Binder variants against the transcriptional regulator MraZ

The target is the transcriptional regulator MraZ from the Patescibacteria group.

Target sequence: MFLGTYCPNLIGKGRIALPKKIREQLVSNKIVLTVGFEKCIFGFDEKDWEEIVKPELSRPFFSDAEGRDLRRKMCMEAMVIKLGAQGRIVIPEAMMEYAGIKDKLTLIGAGDHFEIWENSRWVEYKKKIEKENI

Starting binder sequence: SSMSLEEFVRRLDIAHLNFMAFKRIARLLVRGELTDELLERIKRRYERIYIEEFNGSEEEAREFMNRAYRRGKAKARAQ

Predicted starting complex, target first:
């Protein structure tokens, strides 16, 4: 279960160390990064990613144009990332651009996945949630 | 690709929600804790999320939960 809020340092072109408490919850040494809701990056254990996408990959290929489009888009937008020493990962430049991350990011546990946000966008989102939860 | 990025993210979020639902169902089945009453509560909760967050129809929401239930049973049997 992925929990907590972290601000890992960018050590170059999209390079970060996954927080220890996030890394400890991974079953494999691979994650999947993809574009997420609210212009953030979603991160999954590769094992969980396979179960998430399995129904869409099981759709009839030749008779289901929408299913073909989804399958192709999954292959285009998602990337398997192998963890380096001490949980280091390289976030693809296209995902950095999608999320608007240049200098500071916030990484959060979201239960069954984790999310990577541009820091100021995360702060703004938190304020919005706090206002709605009077 | 003909699918927009926004539609892809929406489709991925729906697939992710289904994964959360079926994992919960599978866990409860393995523990012998899934009563008919609890199953109906789970269905109503996830169906409401599907309708309200993803603008789904009631029929689509029922099909979504039928899939989650079948997947949950299959995963519970595999354990």
């Amino acid at each position: 279960m992925f929990l907590g809020t972290y601000c890992p340092n960018l050590i170059g072109k999209g390079r970060i160390a996954l927080p220890k408490k996030i890394r400890e919850q991974l079953v494999s040494n691979k994650i999947v990064l993809t574009v997420g809701f609210e212009k953030c990056i979603f991160g999954f254990d590769e094992k969980d990613w396979e179960e998430i996408v399995k129904p869409e990959l099981s759709r009839p290929f030749f008779s289901d144009a929408e299913g073909r489009d989804l399958r192709r888009k999954m292959c285009m937008e998602a990337m398997v990332i192998k963890l380096g020493a001490q949980g280091r990962i390289v976030i693809p430049e296209a995902m950095m651009e999608y999320a608007g991350i240049k200098d500071k990011l916030t990484l959060i546990g979201a239960g069954d996945h984790f999310e990577i946000w541009e820091n100021s966008r995360w702060v703004e989102y938190k304020k919005k949630i706090e206002k709605e939860n009077i | 690709s003909s699918m927009s990025l926004e539609e892809f993210v929406r489709r991925l979020d729906i697939a992710h929600l289904n994964f959360m639902a079926f994992k919960r169902i599978a866990r409860l089945l393995v523990r012998g804790e899934l009563t008919d009453e609890l199953l109906e509560r789970i269905k109503r909760r996830y169906e409401r999320i599907y309708i309200e967050e993803f603008n789904g129809s009631e029929e689509e929401a029922r099909e979504f939960m039928n899939r989650a239930y079948r997947r949950g049973k299959a995963k519970a049997r595999a354990q």

All structures and effects on binding here are computational predictions, not measurements.

1. The first mutant changes binder histidine 16 to leucine. In helix 1, His16 lies against target Phe44, Ile52, Asp112 and His113, and hydrogen bonds to Asp112. The change is predicted to be deleterious, and the starting design remains the parent. No reliable bound arrangement emerges, so the cause is unclear.

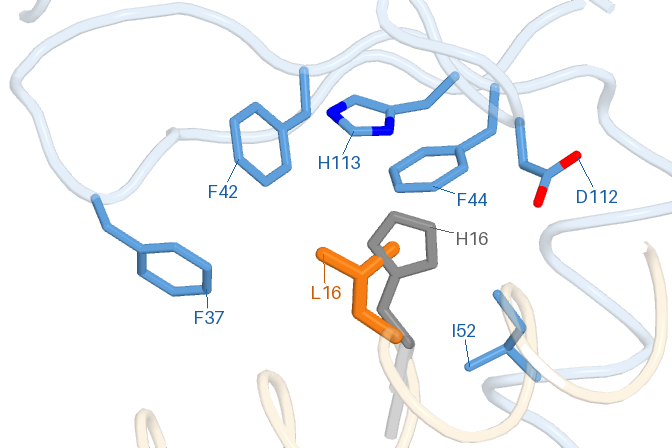
Histidine 16 to leucine, with the old side chain gray, the new one orange, and target residues including Phe44, Ile52, Asp112 and His113 blue. Dashes in these pictures mark polar contacts in a single prediction; the text follows the consensus of the predictions, so the two can differ.

2. Binder phenylalanine 8 changes to tyrosine. This helix 1 ring sits among target Val35, Leu70, Lys73, Met74 and Glu77. The mutant is expected to help binding and becomes the parent. Tyr8 keeps those neighbors except Leu70 and hydrogen bonds to target Thr34, suggesting that the site rewards a ring with a polar tip. Elsewhere, binder His16 loses its hydrogen bond, and binder Leu12 trades target Thr34 for Phe42.

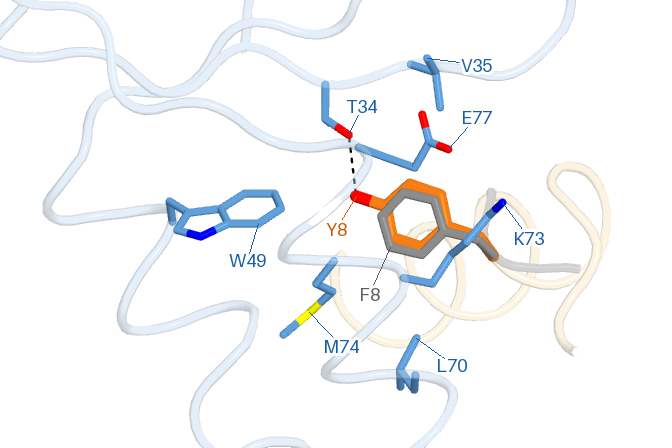
Phenylalanine 8 to tyrosine, with target Thr34, Val35, Lys73, Met74 and Glu77.

3. Binder alanine 15, which rests on target Ile52 from helix 1, changes to leucine. This is predicted to be strongly harmful and is dropped. The binder cannot be placed with confidence; there may be room here only for a small side chain.

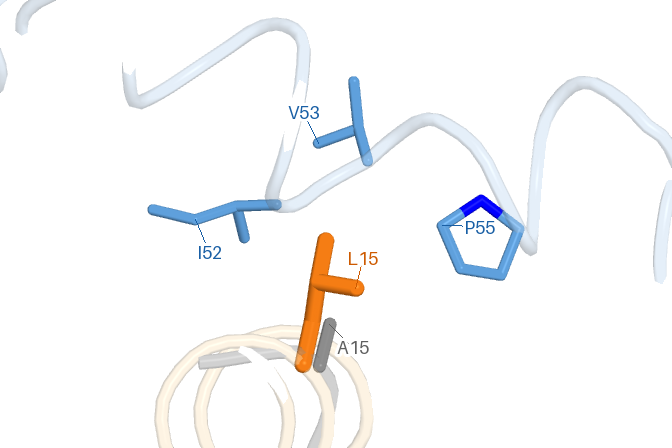
Alanine 15 to leucine, overlaid on the parent's pose, with target Ile52, Val53 and Pro55.

4. This mutant changes binder tyrosine 8 to glutamine and arginine 11 to isoleucine. Tyr8 fills the site beside target Thr34, while Arg11, also in helix 1, touches target Leu70 and forms a salt bridge with Glu66. The pair is predicted to be severely deleterious, so the parent stays. No dependable complex results. Losing the ring, the charge or both could be responsible.

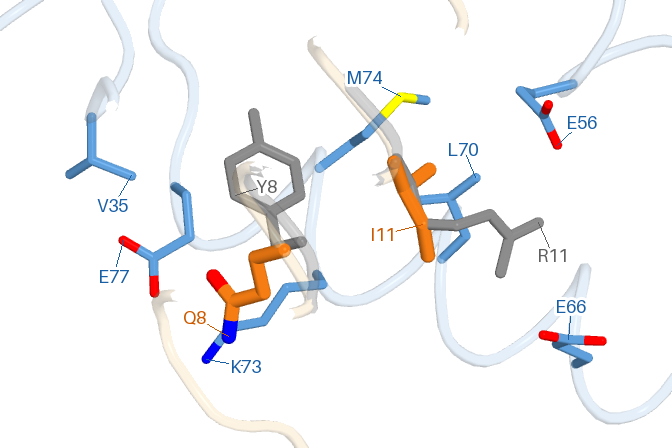
Tyrosine 8 to glutamine and arginine 11 to isoleucine, overlaid on the parent's pose, with target Val35, Glu66, Leu70 and Met74.

5. Binder histidine 16 changes to leucine again, now in the Tyr8 parent, where the histidine touches only target Ile52. The change is expected to hurt badly and is not kept. The binder's position is too uncertain for contacts to explain why.

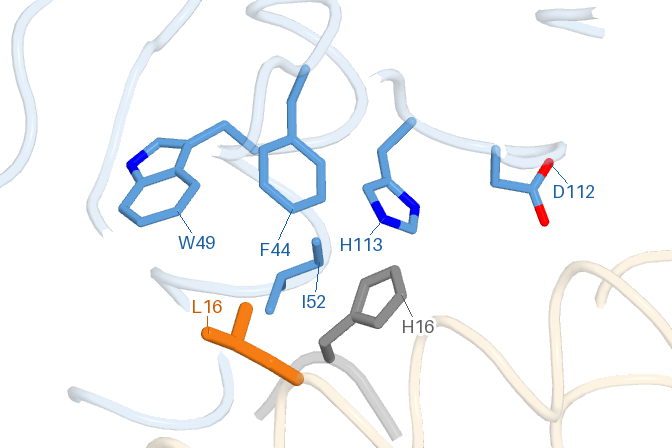
Histidine 16 to leucine, with target Phe44, Trp49, Ile52 and Asp112.

6. Binder valine 9 changes to leucine. From helix 1, Val9 covers target strand residues Val35, Gly36 and Phe37. The change is predicted to be beneficial and is carried forward. Leu9 meets the same residues, and binder Asp13 regains a contact with target Phe37 that disappeared in mutant 2. The longer side chain may fit the strand more snugly in this parent.

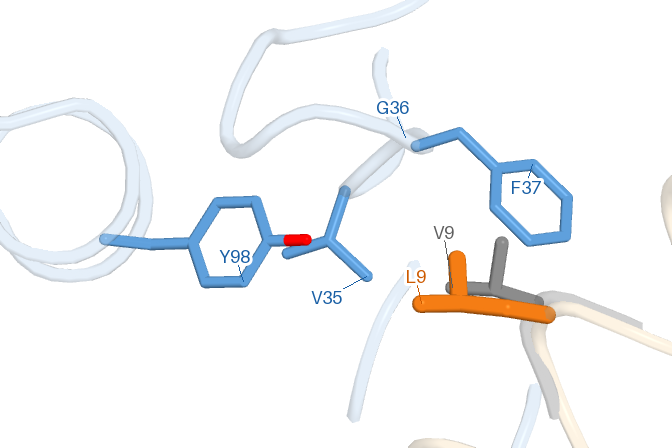
Valine 9 to leucine, with target Val35, Gly36, Phe37 and Tyr98.

7. Binder leucine 12, nestled in helix 1 against target Phe42 and Trp49, changes to tryptophan. The predicted effect is very harmful, and Leu12 stays. The mutant finds no convincing placement, perhaps because an indole is too bulky beside those aromatic rings.

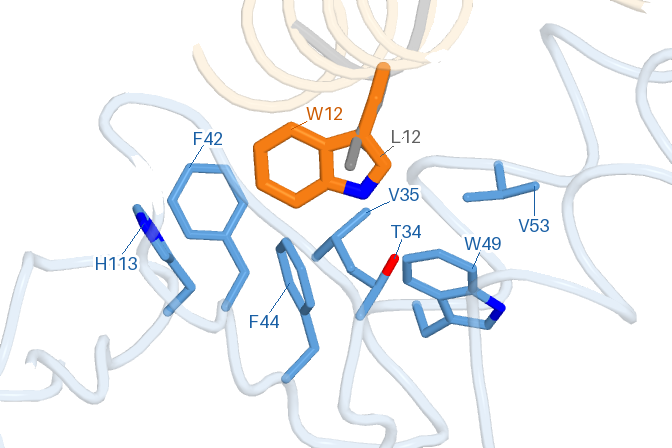
Leucine 12 to tryptophan, overlaid on the parent's pose, with target Thr34, Phe42, Phe44 and Trp49.

8. This mutant changes binder aspartate 13 to glycine and arginine 71 to methionine. Asp13 in helix 1 contacts target Phe37, and Arg71 in helix 3 contacts target Pro55. Together the changes are predicted to be helpful, and both enter the parent. Gly13 only grazes Phe37, while Met71 still leans on Pro55. Removing a carboxylate from beside a hydrophobic ring may help, but neither change is tested alone.

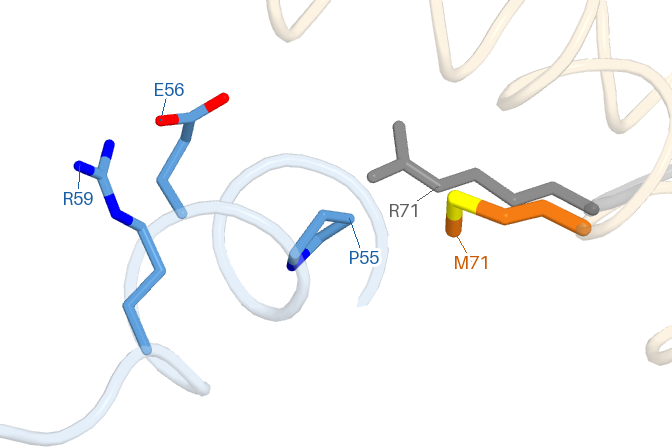
Arginine 71 to methionine, with target Pro55, Glu56 and Arg59.

9. Binder leucine 9, lying over target Val35, Gly36 and Phe37, changes back to valine. The reversal is predicted to be neutral, and the parent keeps Leu9. Val9 touches the same stretch, while binder His16 picks up target Phe44 and His113, and binder Phe54 reaches target Phe37. These contacts may compensate for the shorter side chain, so leucine's earlier advantage seems to depend on context.

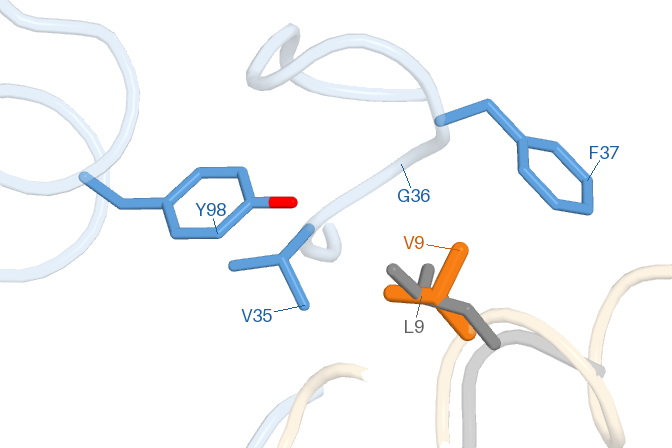
Leucine 9 to valine, with target Val35, Gly36, Phe37 and Tyr98.

10. Binder phenylalanine 19 changes to histidine. Phe19 extends from helix 1 onto target helix residues Asp48, Glu51 and Ile52. The swap is predicted to be harmless but offers no gain, so Phe19 stays. His19 keeps these contacts and adds a hydrogen bond to Glu51, suggesting that either flat ring suits this partly acidic surface.

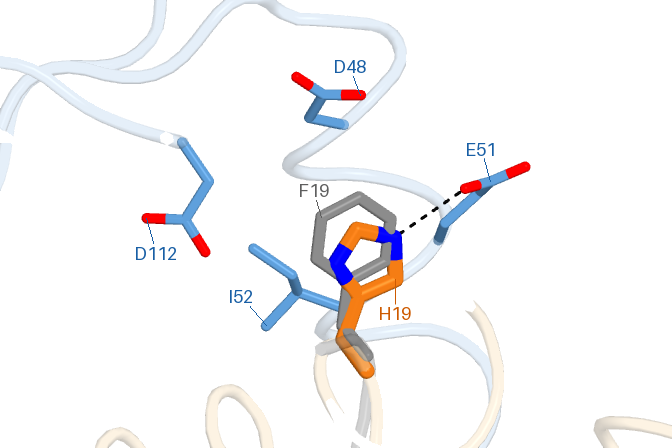
Phenylalanine 19 to histidine, with target Asp48, Glu51, Ile52 and Asp112.

11. Binder leucine 12 changes to alanine, and methionine 71 to aspartate. Leu12 touches target Trp49, and Met71 touches target Pro55. The combination is expected to hurt greatly and is set aside. No trustworthy complex is modelled. Alanine could leave a cavity, and aspartate could put a charge against the nonpolar proline, but their effects cannot be separated.

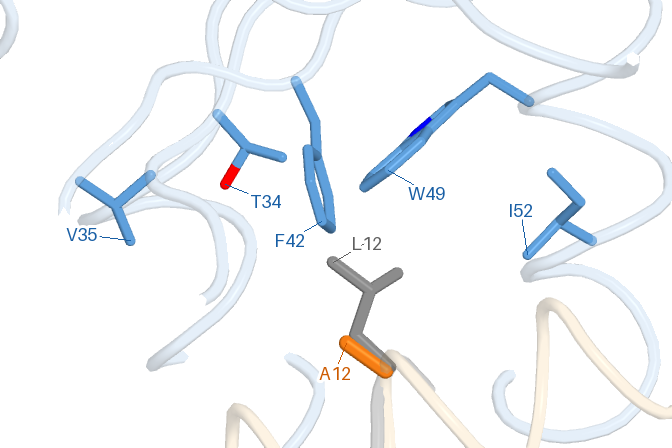
Leucine 12 to alanine, overlaid on the parent's pose, with target Phe42, Trp49 and Ile52.

12. This mutant changes binder tyrosine 8 to tryptophan and phenylalanine 22 to arginine. Tyr8 hydrogen bonds to target Thr34 and contacts Val35, Lys73, Met74 and Glu77; binder Phe22, farther along helix 1, brushes target Glu51. The pair is predicted to be deleterious, leaving the parent unchanged. Trp8 gains target Trp49 and Leu70 but gives up Thr34 and Val35. Arg22 hydrogen bonds to the Glu51 backbone, and binder Arg11 loses a salt bridge with target Glu56. The lost polar contacts may outweigh the gains, though either change could be at fault.

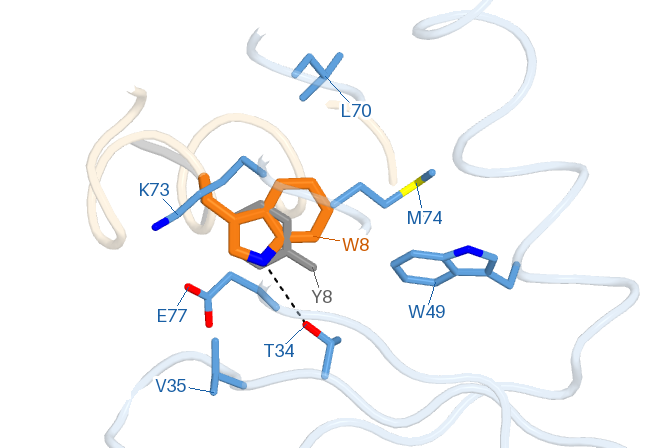
Tyrosine 8 to tryptophan, with target Thr34, Val35, Trp49, Leu70 and Met74.

13. Binder histidine 16 changes to leucine, and methionine 71 to arginine. In this parent His16 touches target Asp112, and Met71 touches target Pro55. The pair is predicted to be beneficial and forms the new parent. Leu16 settles against target Phe44, while Arg71 keeps Pro55 and hydrogen bonds to the backbone of target Glu51, which binder Phe22 now contacts more fully. Neither change can take sole credit. Mutants 1 and 5 also carry Leu16 and Arg71, so the newer Leu9, Gly13 or both may be what lets this combination work.

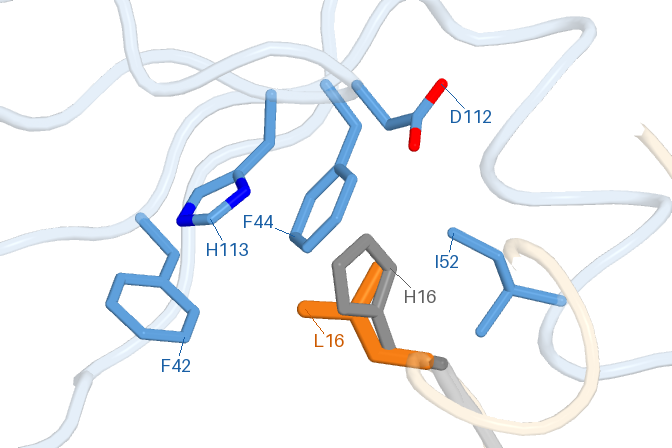
Histidine 16 to leucine, with target Phe42, Phe44, Ile52 and Asp112.

14. This mutant changes binder arginine 11 to tyrosine and glycine 13 to phenylalanine. Arg11 forms salt bridges with target Glu56 and Glu66, touches Leu70 and sits near the like charge of Arg59; binder Gly13 skims target Phe37. The changes are expected to hurt, and neither is kept. Tyr11 retains Leu70 and hydrogen bonds to Glu66, while Phe13 meets target Phe37 and Phe42. The added aromatic packing may not repay the lost salt bridges, although the two effects are entangled.

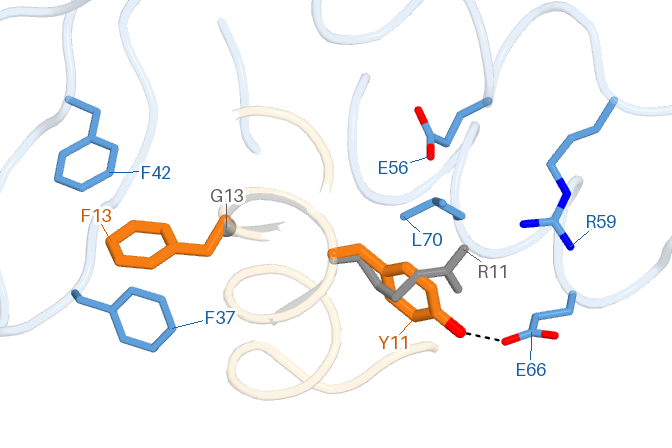
Arginine 11 to tyrosine and glycine 13 to phenylalanine, with target Phe37, Phe42, Glu56, Glu66 and Leu70.

15. Binder serine 1 changes to tryptophan, and leucine 9 to tyrosine. Ser1, in the N-terminal loop, has no lasting partner, while Leu9 covers target Val35, Gly36 and Phe37. This mutant is predicted to be highly deleterious and is discarded. Its binding mode is unresolved. Tyrosine may crowd the strand, but an effect of Trp1 cannot be excluded.

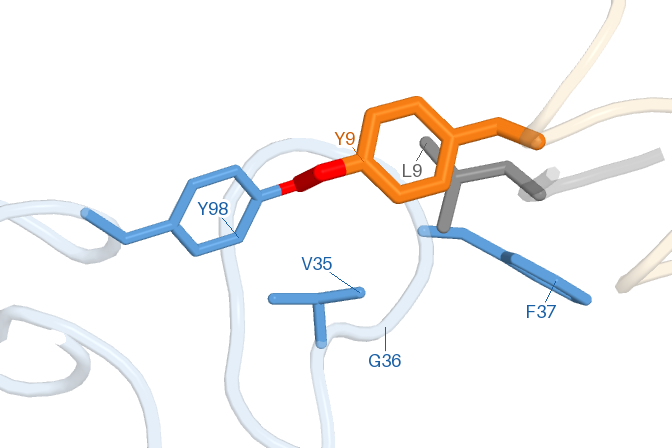
Leucine 9 to tyrosine, with target Val35, Gly36, Phe37 and Tyr98.

16. Binder methionine 3 changes to asparagine. Met3 reaches from the N-terminal loop to target helix residues Asp69, Leu70 and Lys73. The change is predicted to be very harmful, so Met3 stays. Asn3 makes no consistent contact and the binder shifts, separating binder Leu5 from target Tyr98 and breaking the salt bridge from binder Arg11 to target Glu66. Methionine probably anchors this end in a way that a short polar side chain cannot.

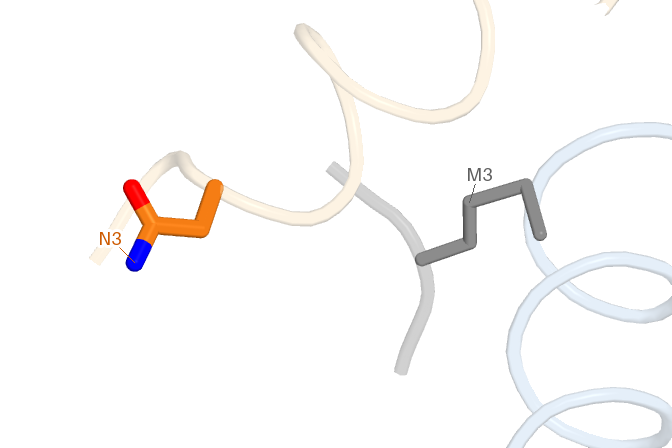
Methionine 3 to asparagine, with the parent overlaid on the mutant's pose and no target residue near enough to draw.

17. Binder methionine 3, still against target Asp69, Leu70 and Lys73, changes to tyrosine. This is expected to hurt and is not adopted. Tyr3 touches only Lys73, suggesting that a rigid ring follows this surface less well than flexible methionine.

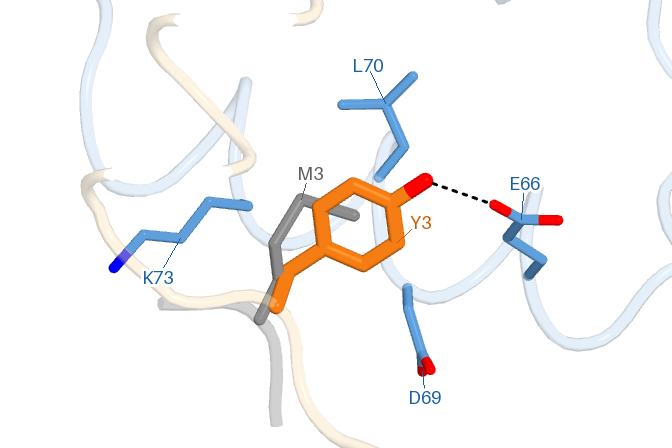
Methionine 3 to tyrosine, with target Glu66, Asp69, Leu70 and Lys73.

18. This mutant changes binder serine 1 to leucine and phenylalanine 19 to arginine. Ser1 has no stable contact, and Phe19 lies against target Asp48, Glu51, Ile52 and Asp112. The pair is predicted to be strongly deleterious, and the parent stands. Leu1 scarcely reaches target Asp69. Arg19 keeps Ile52, loses Glu51 and forms salt bridges with Asp48 and Asp112, while binder Leu12 and Leu16 gain target Phe42. These contacts do not explain the outcome; the cost of stripping water from the charges is one possibility, and Leu1 may also contribute.

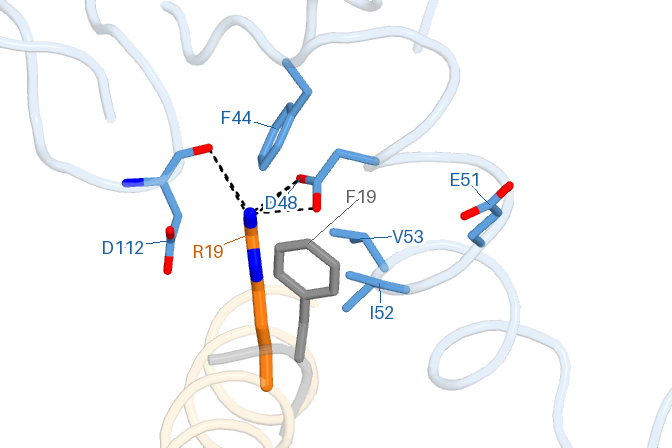
Phenylalanine 19 to arginine, with target Asp48, Glu51, Ile52 and Asp112.

The best design overall is mutant 13, which is predicted to bind far better than the start and has a confidently modelled interface. It differs from the start by Tyr8, Leu9, Gly13 and Leu16, with position 71 back at arginine.

Final binder sequence: SSMSLEEYLRRLGIALLNFMAFKRIARLLVRGELTDELLERIKRRYERIYIEEFNGSEEEAREFMNRAYRRGKAKARAQ

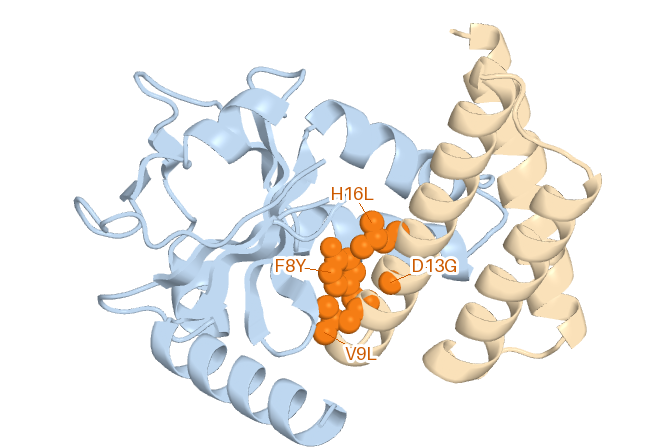
The final complex, with the target pale blue, the binder pale orange and the side chains that differ from the start as orange spheres.

Against MraZ, the predictions favor a binder whose first helix presents a closely fitted hydrophobic face. They prefer tyrosine at binder position 8 to hydrogen bond with target Thr34, leucine or sometimes valine at 9 over target Val35 to Phe37, leucine at 12 on target Trp49, and small alanine at 15 on target Ile52. Position 19 accepts phenylalanine or histidine. Leucine at 16, against target Phe44, is favored only in the design that also has Leu9 and Gly13.

Around this core, the predictions favor flexible methionine at binder position 3 on target Asp69, Leu70 and Lys73. The best design also meets the target's acidic residues with basic ones: binder Arg11 with target Glu56 and Glu66, binder Lys23 with target Asp112, and binder Lys75 with target Glu51, whose backbone accepts a hydrogen bond from binder Arg71.

The predictions disfavor extra bulk at binder positions 12 and 15, and asparagine or tyrosine at 3. With less certainty, because the changes come in pairs, they argue against glutamine or tryptophan at 8, tyrosine at 9, replacing Arg11, alanine at 12, arginine at 19 and aspartate at 71.